Substitutions in a minibinder against lipoprotein LppI

The target is lipoprotein LppI from Mycobacteroides, possibly a single domain of it: MRKTFAYSSATVLVVAALIACTPPDRAAAEPAGFPDLNAYSEVSVDQYVSAAGRGMTSVFFSTAEGVNCGFGHPANPDGRNQLIQCWGPLPGLQDIAAEGSGPCDAGTVNQFGTKYAIGHTKGACKDNRPTSKVLSPGQKVSYGNVTCGVGDGGSVACIERVNPERGFVLQPSGSFAF

The starting binder has 66 residues: MDLNKPLTLDEMLDVIDEYIKDPEEKEYLERALEMQAIAYENGIDESFNVSVILSYYKKYRKATGK

The site lies on the target's strands and adjoining loops. Its middle is largely nonpolar, with F60, G70, L83 and W87 alongside the polar Q85, while R54, F112 and K126 lie farther out. The binder lays helix 2 across this surface. Its helix 1 meets target R54, the loop after helix 2 reaches target W87 and K126, and helix 3 rests on target F112.

All structures and binding effects here are inferred by computation, not measured. Each step is compared with the baseline, meaning the best design so far, and every substitution is in the binder.

1. A32->W, in helix 2, is predicted to be tolerated, and the baseline stays. A32 makes a backbone hydrogen bond to target Q85, whereas W32 only grazes target Q85 and N110. The large ring apparently finds little to pack against, so its extra surface adds nothing overall.

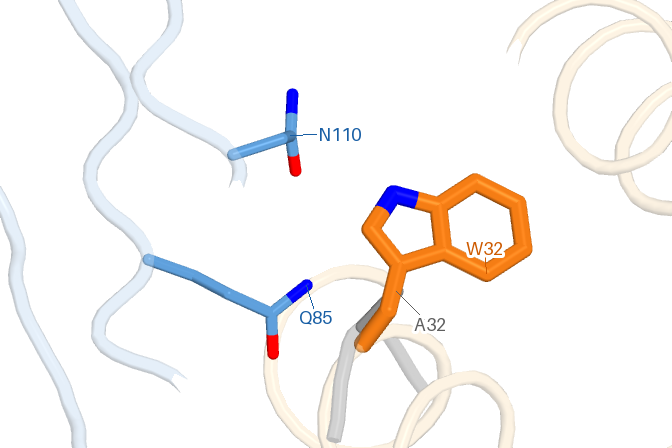
A32->W beside target Q85 and N110, with the old side chain gray, the new one orange and target residues blue. Only one of the repeated predictions is pictured each time, with dashes for its possible hydrogen bonds; the description keeps to bonds found in a majority of the models.

2. R31->N, also in helix 2, is predicted to be damaging and is dropped. R31 lies against target G72, L83 and Q85 and hydrogen-bonds to the backbone of target Q82. The variant cannot be placed reliably on the target. Asparagine is probably too short to supply both the packing and the distant hydrogen bond.

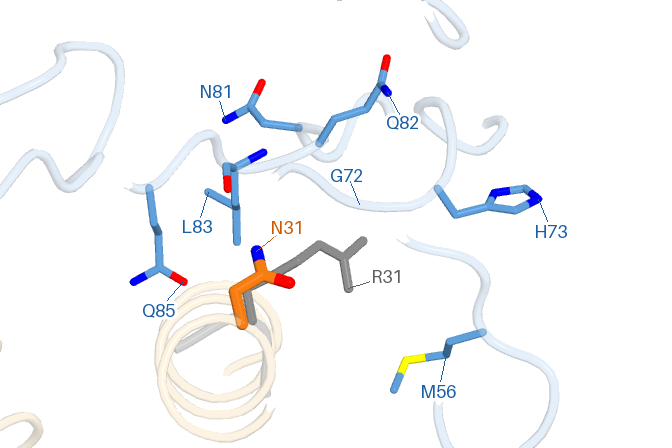
R31->N, with the variant laid onto the earlier pose, near target M56, G72, H73, N81, Q82, L83 and Q85.

3. D10->E, in helix 1, is computed to be neutral and is not kept. E10 retains the backbone hydrogen bond to target R54 and adds a salt bridge to it. Losses elsewhere, including the salt bridge from binder K62 to target E99, may cancel the benefit.

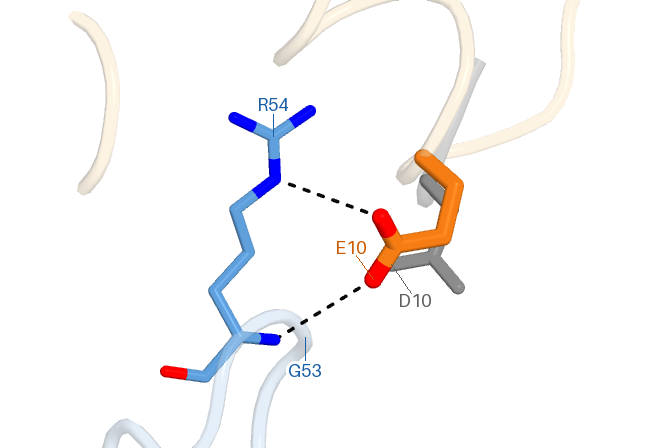
D10->E beside target G53 and R54.

4. L13->M/A39->I is a predicted loss, so neither is retained. In the baseline, L13 of helix 1 touches target R54 and A39 of helix 2 sits against target W87. The variant has no dependable pose. A branched isoleucine might crowd the tryptophan, but the two substitutions cannot be judged separately.

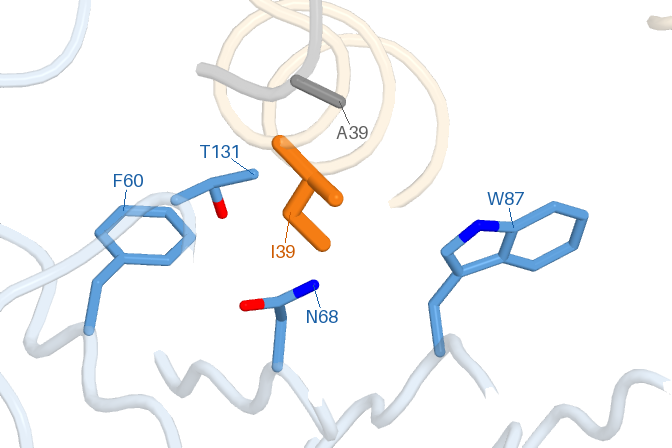
A39->I among target F60, N68, W87 and T131.

5. D45->V, in the loop after helix 2, brings a large predicted gain and sets a new baseline. D45 forms a salt bridge with target K126, while V45 packs against target W87. The pose shifts: binder D10, L13 and D14 loosen their hold on target R54, while binder R31 reaches the backbone of target N81 and binder M35 meets target F71. Covering an aromatic surface is plausibly worth more than an exposed charge pair, which competes with water.

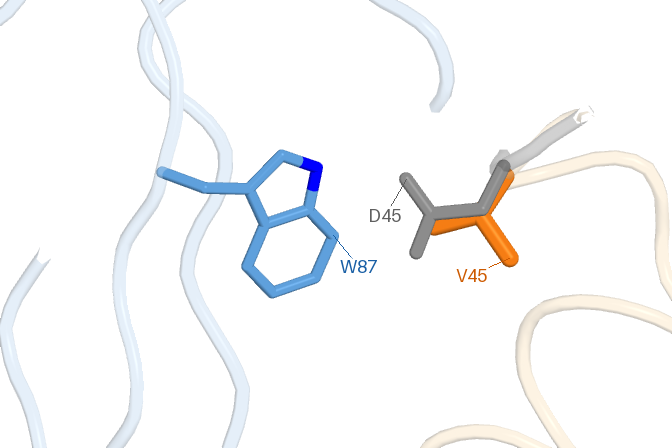
D45->V beside target W87, with the old binder laid onto the new pose.

6. E41->N, late in helix 2, is expected to hurt and is set aside. E41 rests against target A52, but N41 makes no lasting contact. Binder I38 and N42 also lose contacts around target S50 and A51, suggesting that the longer side chain helps seat this end of the helix.

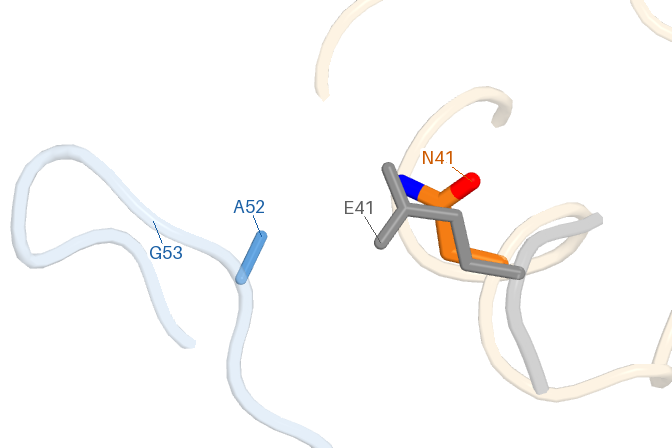
E41->N beside target A52 and G53.

7. K59->I, in helix 3, makes no appreciable predicted difference, and K59 stays. Lysine only brushes target T108, N110 and F112, whereas isoleucine packs against them. The contacts do not explain why this closer fit earns nothing.

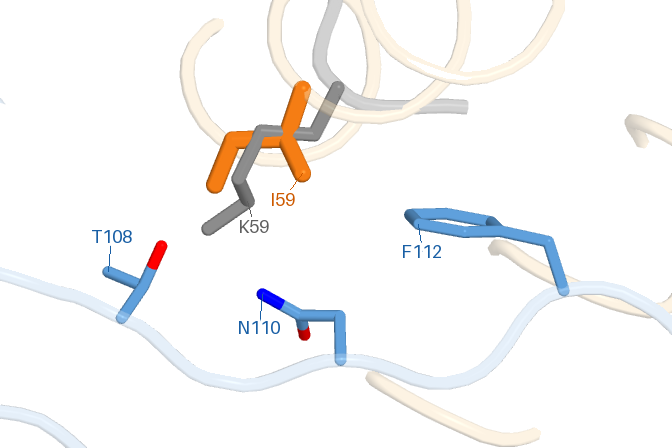
K59->I beside target T108, N110 and F112.

8. Y60->V, also in helix 3, is computed to be unfavorable and is discarded. Both side chains touch target F112, but binder Y56 loses its packing against target Q85. A small, branched residue may cover the site less well than an aromatic ring, or give neighboring side chains less support.

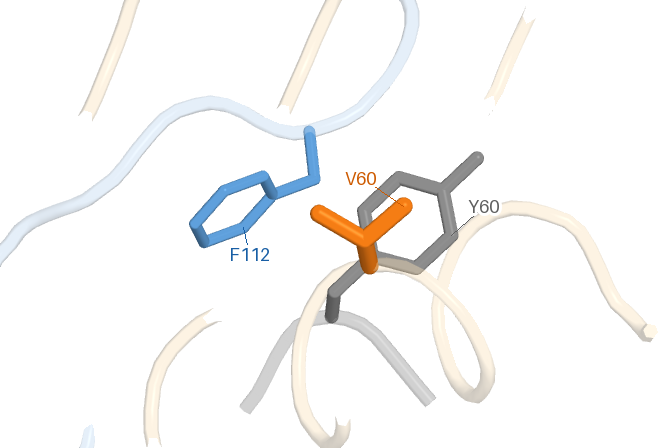
Y60->V beside target F112.

9. L13->D is predicted to be tolerated, leaving the baseline unchanged. In this pose L13 scarcely reaches target R54, and D13 forms no persistent contact despite its complementary charge. This part of helix 1 appears to contribute little here.

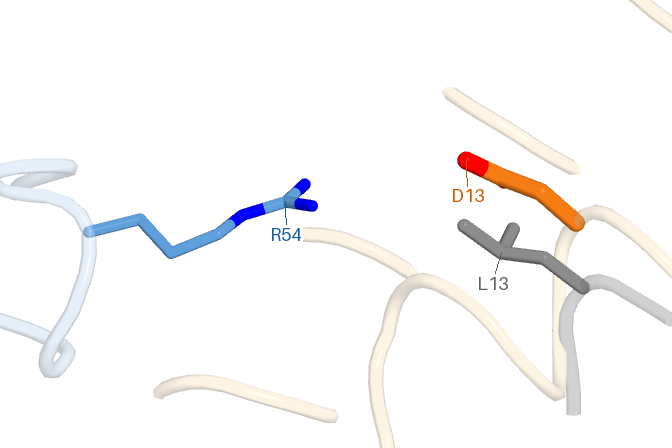
L13->D near target R54.

10. N42->R, at the end of helix 2, is predicted to stabilize the complex and joins the baseline. N42 touches target S50 and hydrogen-bonds to the backbone of target A51. R42 instead hydrogen-bonds to target S50 and S132 and lies against target F60. The pose shifts again, giving binder Y28 and R31 hydrogen bonds to the backbones of target Q111 and H73, respectively. Arginine's reach probably helps by linking a strand and a loop of the target.

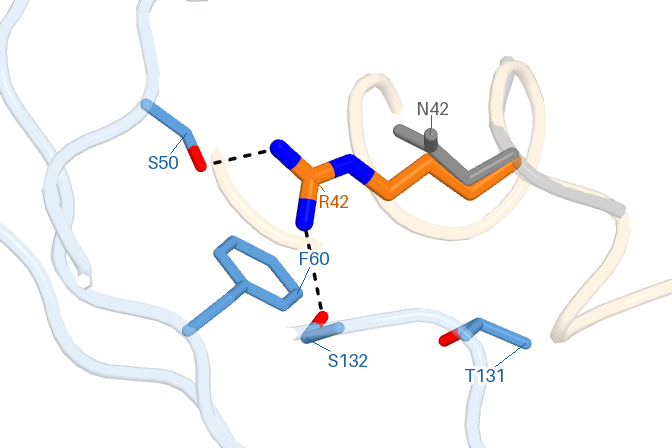
N42->R among target S50, F60, T131 and S132, with the old binder laid onto the new pose.

11. L9->E/R42->I is predicted to destabilize the complex severely and is rejected. In helix 1, L9 has no stable contact, while E9 touches target R54. I42 still meets target F60, but its side chain cannot hydrogen-bond to target S50 or S132, and the new bonds from binder Y28 and R31 disappear too. Losing these polar links is a likely cause, although the charge at position 9 may share the blame.

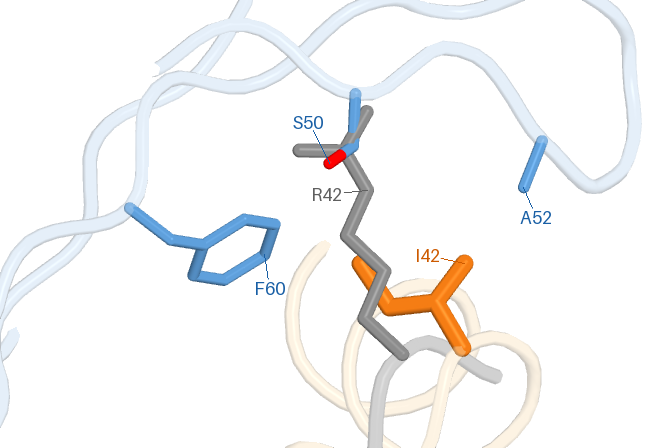
R42->I near target S50, A52 and F60, with the old binder laid onto the new pose.

12. A32->V/M35->I, in the middle of helix 2, is computed to be favorable, and both enter the baseline. V32 gives up alanine's backbone hydrogen bond to target Q85 and only skims target L83 and Q85. I35 keeps methionine's contacts with target F60, G70, F71 and Q85 and adds target L83. The less flexible isoleucine may fit this nonpolar patch better, but neither substitution is tested alone.

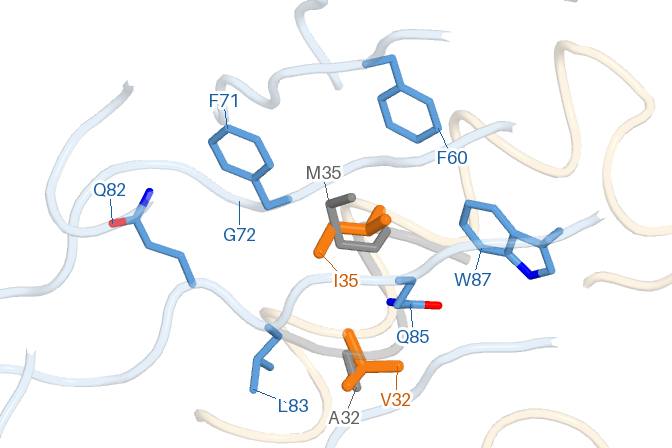
A32->V/M35->I among target F60, F71, G72, Q82, L83, Q85 and W87.

13. Q36->W/A39->M, in helix 2, gives a predicted loss and is not carried forward. W36 preserves glutamine's hydrogen bond to target Q85 and adds packing against target W87. Where A39 touches only target W87, M39 also reaches target F60, N68 and C69. However, binder R31, I38 and I44 lose contacts with target N81, S50 and F60, respectively. The combined bulk may displace neighbors that already fit.

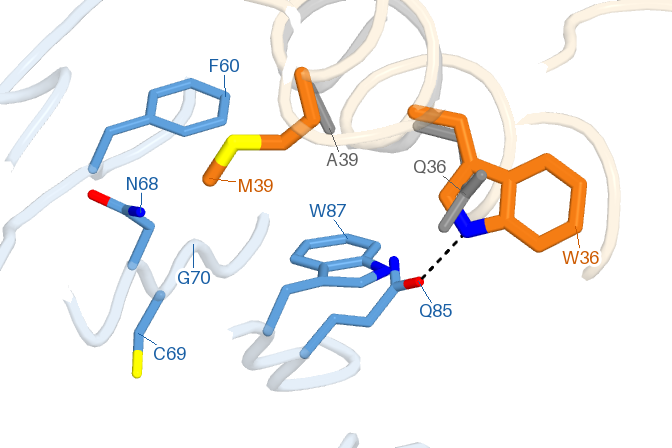
Q36->W/A39->M among target F60, N68, C69, G70, Q85 and W87.

14. E34->A, in helix 2, is expected neither to help nor to hurt, so E34 remains. Alanine touches target M56 just as glutamate does, which suggests that the acidic group is dispensable in this pose.

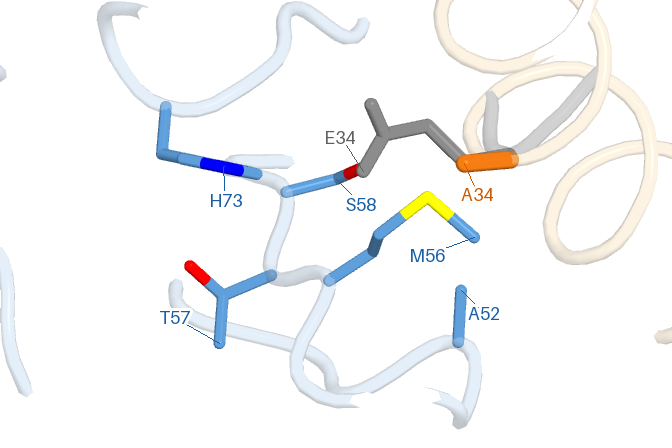
E34->A near target A52, M56, T57, S58 and H73.

15. Y60->F is predicted to be tolerated, and the baseline keeps tyrosine. Binder Y60 now rests on target G113, and phenylalanine in its place touches both target F112 and G113. Together with the valine result on an earlier baseline, this suggests that the ring matters more than the hydroxyl.

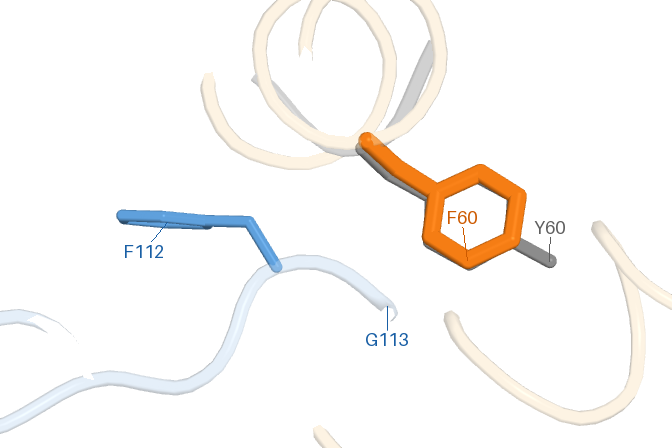
Y60->F beside target F112 and G113.

The best design overall carries A32->V/M35->I/N42->R/D45->V, a large predicted gain over the start with a confidently modelled interface: MDLNKPLTLDEMLDVIDEYIKDPEEKEYLERVLEIQAIAYERGIVESFNVSVILSYYKKYRKATGK

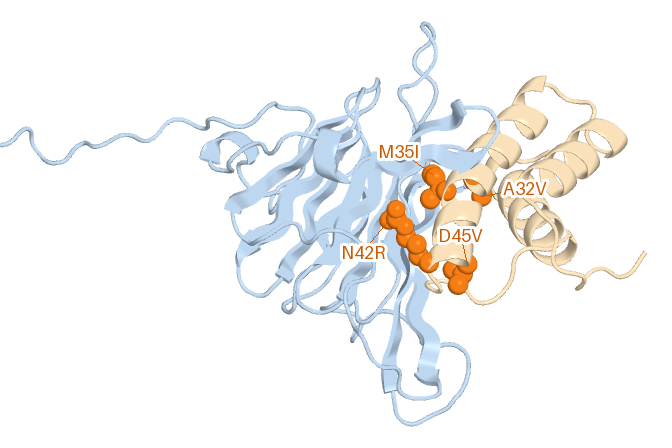
The whole final complex, with the target pale blue, the binder pale orange and side chains that differ from the start as orange spheres.

Against this target, the predictions favor compact nonpolar side chains along helix 2 and the following loop. Binder I35 and I38 cover the region around target F60, while binder A39, I44 and V45 gather around target W87. Valine in place of aspartate at position 45 has the strongest support, and in the final model binder E46 supplies a salt bridge to target K126.

On either side of this center, the predictions favor long hydrogen-bond donors: binder R31 reaches target H73 and N81, and binder R42 joins target S50 and S132. Near target F112 and G113, the modelled interface uses aromatic residues at binder positions 28, 56 and 60, with tyrosine or phenylalanine serving at 60. Binder positions 10, 13, 32, 34 and 59 each accept the single substitution tried there.

The predictions argue against shortening binder R31 or E41 to asparagine and against trading the ring at position 60 for valine. They also disfavor the paired substitutions that enlarge binder A39 or remove R42, although neither effect is isolated. Extra bulk or an added salt bridge is not enough for a predicted gain, so each new contact should be weighed against those lost elsewhere.